Mutating a minibinder against CowN

An exposed phenylalanine, flanked by a tyrosine and several glutamates, marked the mostly helical site on CowN, the N(2)-fixation sustaining protein from Campylobacterales. No structure or outcome here was measured; all were computed predictions.

Target sequence: MSSIFINKGVEMMESEKSGGMDRYVTFERIDCFKNAHEVVSNALRVLEANPEMKNPFWEKFCSKIPDSFYSYTPQEDLLYLVCANVFYLEELFDEAEDEEGQAIMSRCEFECC

Starting binder, 81 residues: GGIDFSKVNVTDEQLDRLIALYEEQREKGGYYFQKILKEFNKESRKEVRDRLIEKNIDFNAFPKIPGKEEEIKKEIEKILQ

The predicted pose of the binder on its target:
């Protein structure tokens, strides 16, 4: 069980996504695909557990979930979806009183958005 | 300007102007607009959310541009005066 199995997204793309703070971030293993995947996974879990929160907005959101999520194939499209919907995702987790989702969303936004 | 957004009750007219600002800034300021909206009180955030959903407006989260957040914050402060 070597570290070679861990997400390749950290190794080569940190400088492309980090912006003005990339020299500090490149010494840490930030996996933005994993972060975004955790956010979307938790959002789906919240919506499944709380069907009354489903509405046309969340139906549209779910239709935008890229194949990279389902195949767990790291691509930037999943992170773009999450960062474009930070406001809505935070409100979803807050309304559901989902502390795990709140923490996951906050981490993803801070590290990756 | 130093408006404490958590203390502001957004009127319907101010809400219309905020949404118009978002549409103007969506290409390069959409993430920052979302970040600043989180400083509003819970009731005002829900009103903004409901309007954005009603208008089917999506944010563009990238690129990140130095200074854009402060620029957008000042524009929002002008609307809320």
């Amino acid at each position: 069980m070597s570290s070679i199995f861990i997400n390749k997204g950290v190794e080569m793309m940190e400088s492309e996504k980090s912006g003005g703070m990339d020299r500090y971030v490149t010494f840490e293993r930030i996996d933005c695909f994993k972060n975004a995947h955790e956010v979307v996974s938790n959002a789906l879990r919240v919506l499944e557990a709380n069907p009354e929160m489903k509405n046309p907005f969340w139906e549209k959101f779910c239709s935008k979930i890229p194949d990279s999520f389902y195949s767990y194939t790291p691509q930037e499209d999943l992170l773009y979806l999450v960062c474009a919907n930070v406001f809505y995702l935070e409100e979803l987790f807050d309304e559901a009183e989902d502390e795990e989702g709140q923490a996951i969303m906050s981490r993803c936004e801070f590290e990756c958005c | 300007g130093g408006i404490d957004f958590s203390k502001v009750n957004v009127t319907d007219e101010q809400l219309d102007r905020l949404i118009a600002l978002y549409e103007e800034q969506r290409e390069k300021g959409g993430y920052y607009f979302q970040k600043i909206l989180k400083e509003f009180n819970k009731e005002s955030r829900k009103e903004v959310r409901d309007r954005l959903i009603e208008k089917n407006i999506d944010f563009n989260a990238f690129p990140k541009i130095p200074g854009k957040e402060e620029e957008i914050k000042k524009e929002i402060e002008k609307i809320l005066q």

The first variant was p.Leu52Glu + p.Phe59Glu + p.Lys64Gln. Leu52 had rested on target Phe87 and Tyr88, Phe59 on target Ala84 and Tyr88, and Lys64 had hydrogen-bonded to the target's Cys113 backbone. Predicted affinity fell sharply relative to the starting design. No reliable pose emerged, perhaps because carboxylates suited the aromatic patch poorly.

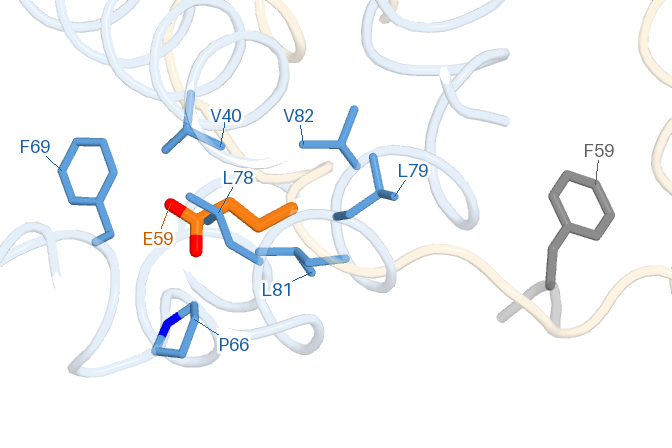
p.Phe59Glu overlaid on the earlier pose near target Leu78, Leu81 and Val82, with the old side chain gray, the new orange and target residues blue. Each close-up shows one of several predicted models, with close polar atoms joined by dashes; the discussion ignores those that don't recur across predictions.

In p.Leu52Met + p.Asp58Ser + p.Phe59Val, the same hydrophobic pair changed along with Asp58, which had salt-bridged target Lys60 and Lys64. The set was predicted to be affinity-reducing. Its placement was uncertain; losing a charge and a ring may both have mattered.

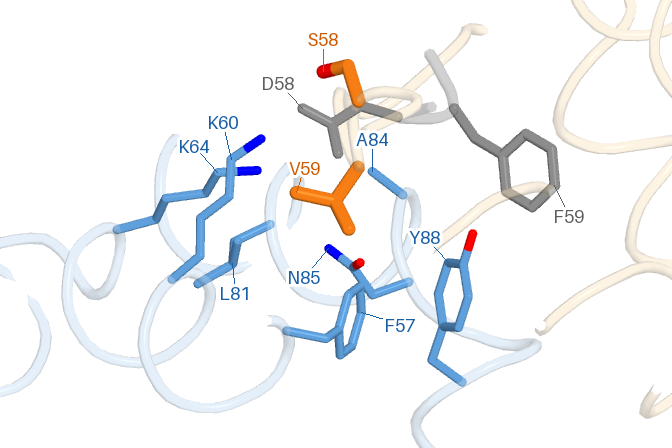
p.Phe59Val and p.Asp58Ser overlaid on the earlier pose, with target Lys60, Lys64 and Tyr88.

Next, p.Val48Pro + p.Phe59Tyr altered Phe59 and a valine that grazed target Phe87. Modelled binding went far down versus the start, without a dependable pose. Proline may have disrupted helix 2, so tyrosine could not be judged separately.

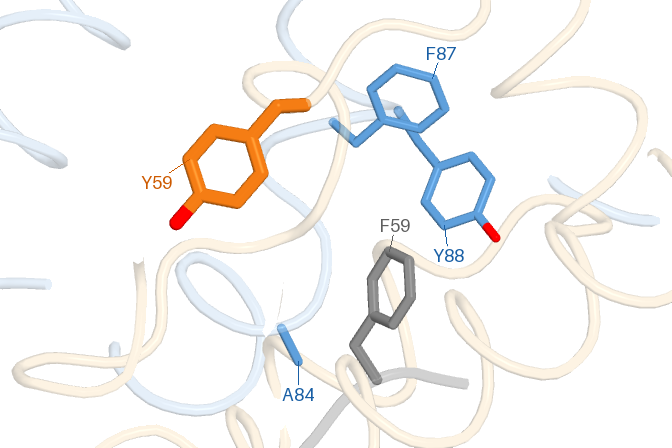
p.Phe59Tyr overlaid on the earlier pose, with target Ala84, Phe87 and Tyr88.

The variant p.Leu52Phe + p.Asn60Asp + p.Ala61Ser changed Leu52, the unengaged Asn60, and Ala61, which lay against target Cys83 and Ala84. Predicted affinity increased, and all three mutations were kept. Phe52 met target Tyr88, while Asp60 and Ser61 only brushed target Ala84. Binder Tyr31, Lys38 and Arg45 gained packing, suggesting better overall seating.

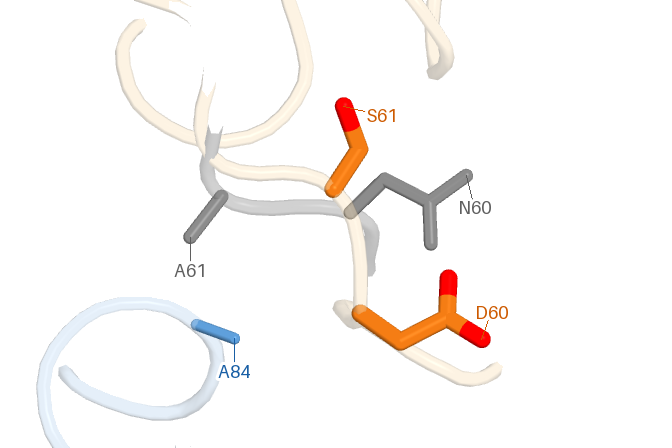
p.Ala61Ser and p.Asn60Asp near target Ala84, with the old binder overlaid on the new pose.

In p.Tyr31Leu + p.Ile57Met, Tyr31 had touched target Val86, Glu109 and Cys113, hydrogen-bonding to the glutamate, and Ile57's backbone had bonded to target Tyr88. The pair was computed to be strongly affinity-reducing against the best design so far. Both replacements made only glancing contact. Leucine probably lacked the reach, and had no hydroxyl to offer.

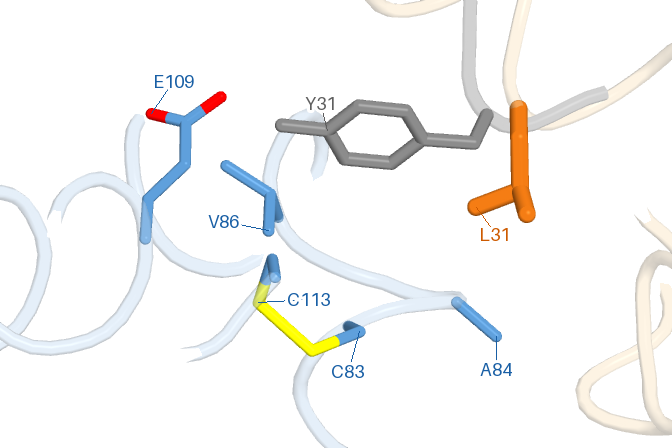
p.Tyr31Leu with target Val86, Glu109 and Cys113.

Then came p.Lys38Arg + p.Asn41Ser. Lys38 had lain against target Val86 and Phe87 and salt-bridged target Glu90 and Glu109; Asn41 had no lasting contact. Predicted binding went up, and both were carried forward. Arg38 kept the same partners, Ser41 stayed free, and Asp60's backbone bonded to target Tyr80. Arginine's broad guanidinium may have spanned the glutamates better.

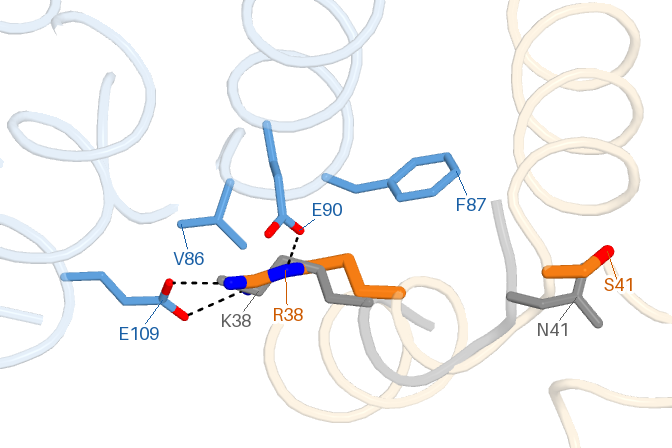
p.Lys38Arg and p.Asn41Ser with target Val86, Phe87, Glu90 and Glu109.

The pair p.Arg45Thr + p.Asp60Ile replaced that aspartate and an arginine that covered target Phe87 and salt-bridged target Glu91 and Asp94. Modelled affinity decreased steeply from the best design so far. Thr45 merely skimmed target Phe87, and Ile60 target Ala84. Short, neutral threonine presumably could not engage the acids.

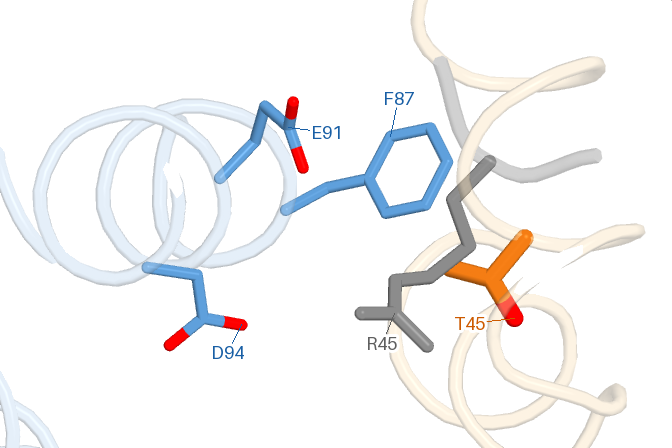
p.Arg45Thr with target Phe87, Glu91 and Asp94.

Neither residue in p.Glu39Gln + p.Pro63Lys had a steady target contact. The pair was predicted to be affinity-enhancing and was retained. Both new residues stayed off the target; Gln34 gained contact with target Asn85, and Asp60 lost its bond. A more positive binder may have suited the acidic site, though contacts did not explain the gain.

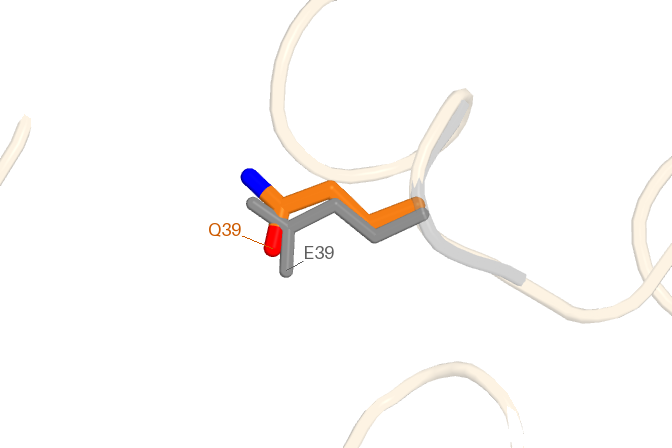
p.Glu39Gln, with no target residue close enough to draw.

Likewise, p.Arg26Lys + p.Ile65Glu changed residues outside the interface. Computed binding went down versus the best design so far. Neither replacement reached the target, but Tyr31 and Phe62 lost contact with target Cys113, suggesting an indirect effect.

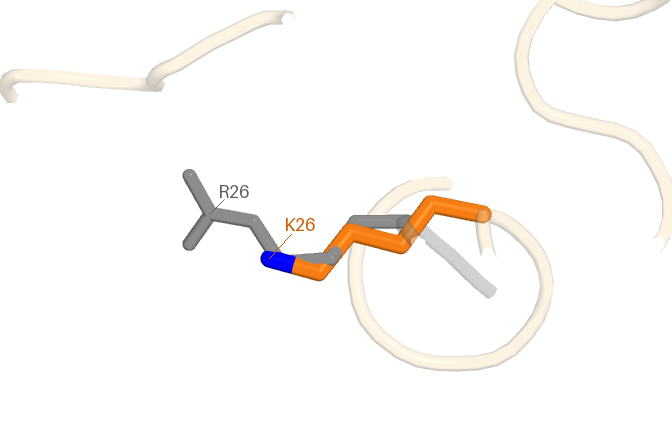
p.Arg26Lys, with no target residue within drawing range.

In p.Arg49Phe + p.Asn56Gln + p.Asp60Leu, Arg49 had lain along target Phe87 and Tyr88 and salt-bridged target Glu95. Asn56 had hydrogen-bonded to target Lys60, and Asp60 had grazed target Tyr80 and Ala84. Predicted affinity decreased. Phe49 kept the aromatic contacts without the salt bridge, Gln56 disengaged, and Leu60 remained marginal. Packing apparently did not replace the polar links.

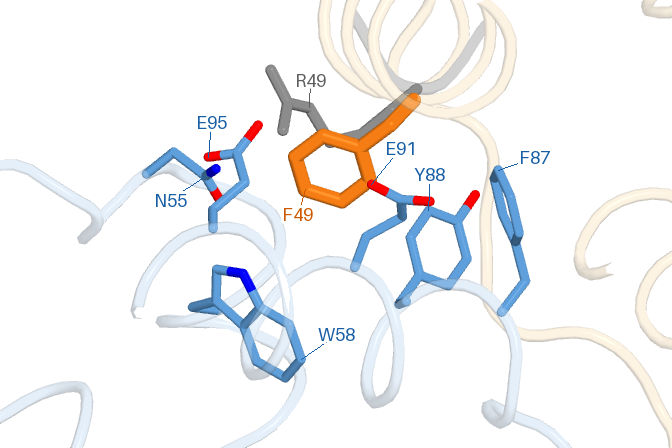
p.Arg49Phe with target Phe87, Tyr88, Glu91 and Glu95.

The variant p.Ile65Glu + p.Lys68Ala involved two residues with no stable target partner. It was modelled as affinity-reducing. Both stayed off the target, and Tyr31 and Phe62 again left target Cys113. The shared Glu65 may have unsettled the loop, although it was never tried alone.

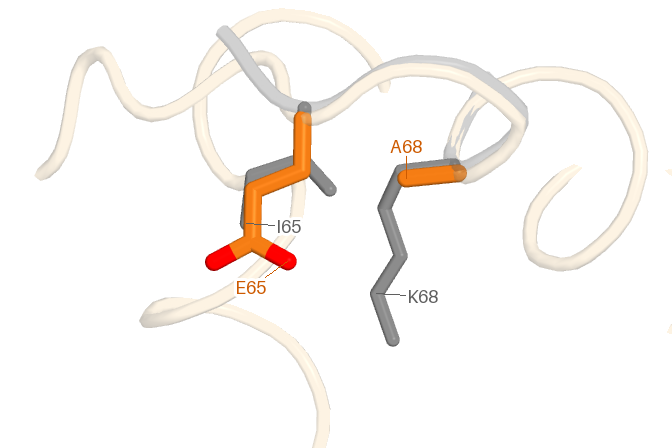
p.Ile65Glu and p.Lys68Ala, with no target residue near enough to show.

In p.Gln34Arg + p.Phe62Ser, Gln34 had hydrogen-bonded to the target backbone at Ala84, Val86 and Phe87, and Phe62 had nestled among target Tyr80, Cys83, Ala84 and Cys113. Predicted binding went far down, and the pose shifted. Arg34 traded the backbone bonds for a salt bridge to target Glu109, which Tyr31 released, and Ser62 touched nothing steadily. Both an amide and a ring were probably missed.

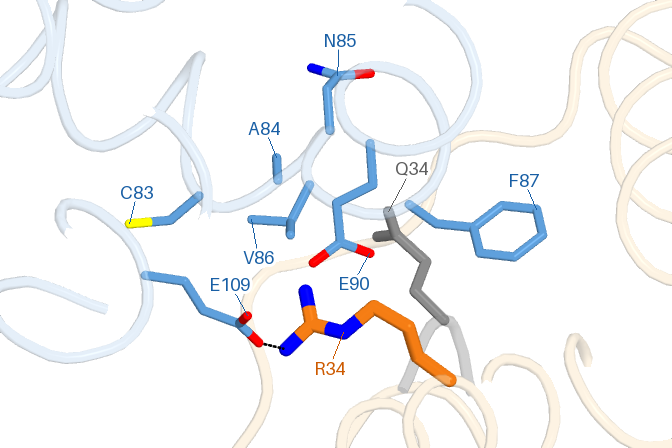
p.Gln34Arg with target Ala84, Val86, Phe87 and Glu109.

Next was p.Gln34Met + p.Asp58Leu + p.Phe59Leu. Besides Gln34, it replaced Asp58, then paired with target Lys64, and Phe59, then against target Phe87 and Tyr88. Computed affinity dropped sharply. Met34 retained only packing against target Phe87, Leu58 gained packing around target Phe57 but lost the salt bridge, and Leu59 moved to target Ala84. Methionine's inability to mimic the amide likely contributed.

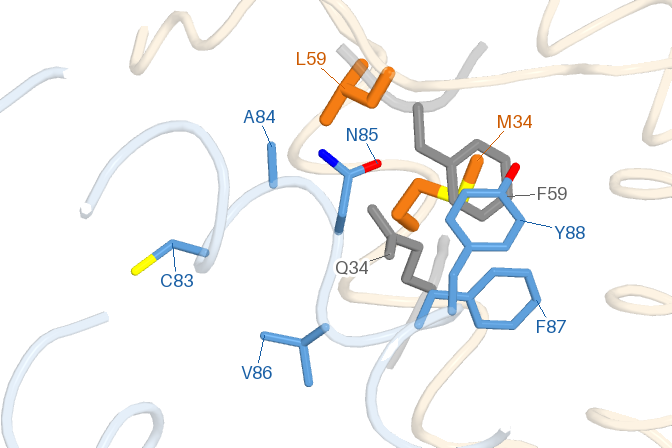
p.Gln34Met and p.Phe59Leu with target Ala84, Asn85, Phe87 and Tyr88.

The set p.Tyr31Val + p.Arg45Tyr + p.Ser61Phe changed the partners of target Glu109 and Glu91, plus a serine grazing target Tyr80 and Ala84. It was predicted to be strongly affinity-reducing. In a shifted pose, Val31 kept only target Cys113, Tyr45 touched target Phe87 and bonded to target Glu90, and Phe61 added little. Losing the original acid pairings plausibly hurt.

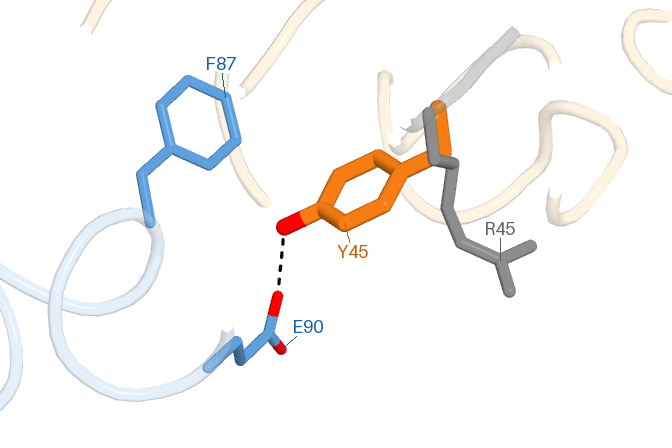
p.Arg45Tyr with target Phe87 and Glu90, the old binder overlaid on the new pose.

In p.Gln34Arg + p.Arg45Lys + p.Ile53Val, the backbone-binding glutamine and acid-binding arginine changed with Ile53, which lay against target Phe57 and Tyr88. Modelled binding went far down. Val53 kept its partners, but Arg34 hardly engaged, and Lys45 touched target Phe87 without salt bridges. Positive charge alone seemed insufficient at position 45.

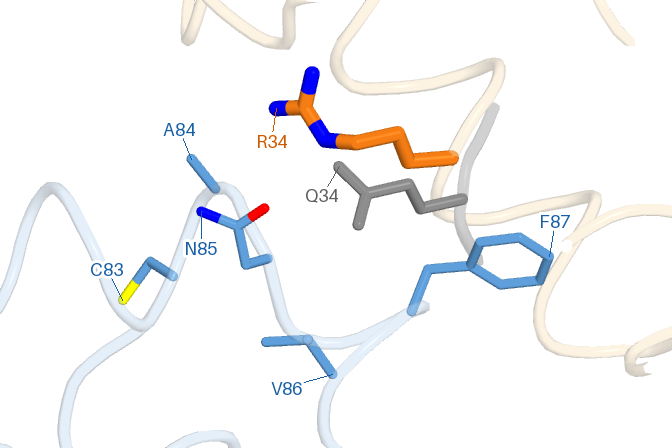
p.Gln34Arg with target residues Cys83 through Phe87.

The variant p.Gln34Met + p.Arg38Lys + p.Lys46Met altered Gln34, the arginine spanning target Glu90 and Glu109, and a lysine brushing target Glu91. Predicted affinity decreased greatly, and the pose moved. Lys38 kept both salt bridges, Met46 stayed peripheral, and Met34 made no backbone bonds. As with every Gln34 replacement, Tyr31 lost target Val86 and Cys113, suggesting that glutamine positioned helix 1.

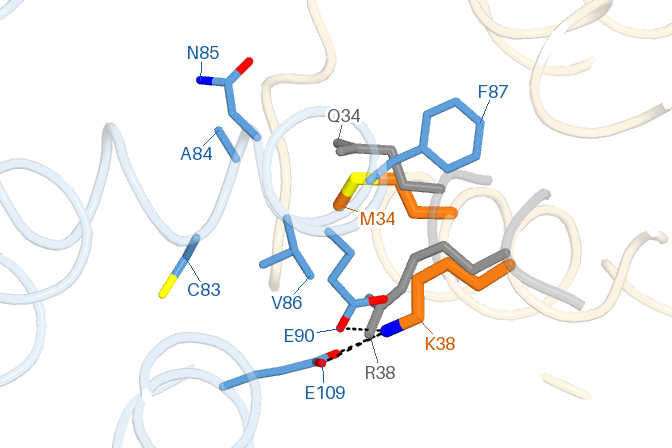
p.Arg38Lys and p.Gln34Met with target Val86, Phe87, Glu90 and Glu109.

None of the residues in p.Gly30Ser + p.Ser44Asp + p.Glu75Leu had a lasting target contact. The set was computed to be affinity-enhancing and was kept. The replacements also stayed clear of the target, so contacts offered no explanation; a steadier binder fold was one possibility.

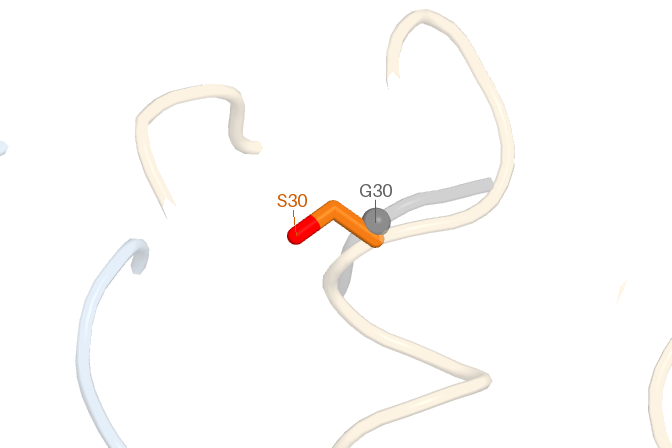
p.Gly30Ser, with no target residue close enough to draw.

In p.Tyr31Lys + p.Ile57Leu + p.Phe59Leu, Tyr31 had bonded to target Glu109, Ile57's backbone to target Tyr88, and Phe59 had rested on target Phe87 and Tyr88. Predicted binding went far down versus the best design so far. No trustworthy pose was found, possibly because two interface rings were removed together.

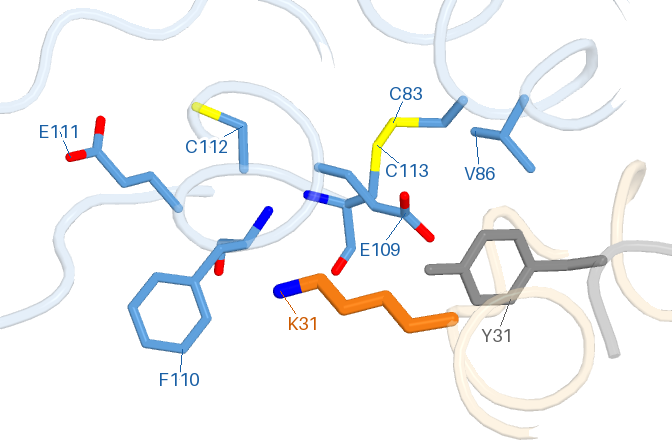
p.Tyr31Lys overlaid on the earlier pose, with target Val86, Glu109 and Cys113.

The overall best design carried p.Gly30Ser + p.Lys38Arg + p.Glu39Gln + p.Asn41Ser + p.Ser44Asp + p.Leu52Phe + p.Asn60Asp + p.Ala61Ser + p.Pro63Lys + p.Glu75Leu. It was predicted to bind far better than the start, with a confidently modelled interface.

Final sequence: GGIDFSKVNVTDEQLDRLIALYEEQREKGSYYFQKILRQFSKEDRKEVRDRFIEKNIDFDSFKKIPGKEEEIKKLIEKILQ

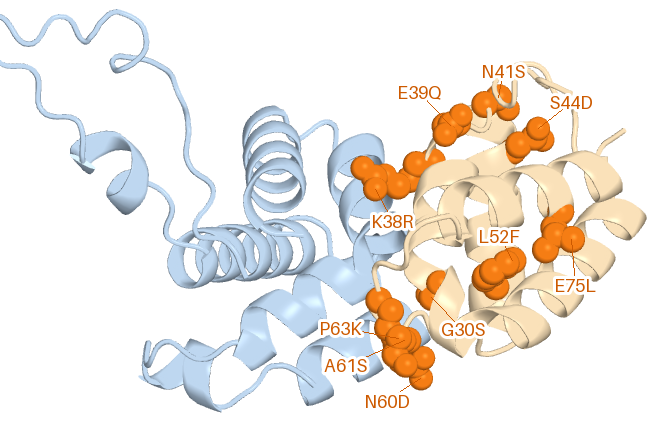
The final complex, with the target pale blue, the binder pale orange and side chains differing from the start as orange spheres.

The predictions favored a binder that surrounded target Phe87 and Tyr88 with hydrophobic side chains, notably Leu37, Val48, Ile53 and Phe59, and used the Gln34 amide to bond to the adjacent target backbone. Aromatic Tyr31 and Phe62 covered target Cys113, with the tyrosine hydroxyl reaching target Glu109. Arginines at 38, 45 and 49 combined packing against target Phe87 with salt bridges to the acidic rim, while Asn56 and Asp58 met target Lys60.

Because mutations always came in groups, individual credit remained uncertain. Still, the predictions argued against replacing Gln34, Tyr31, Arg45 or Phe59, shrinking Phe62, or introducing proline at 48 or glutamate at 65. They favored preserving the central contacts while making conservative or peripheral changes around them.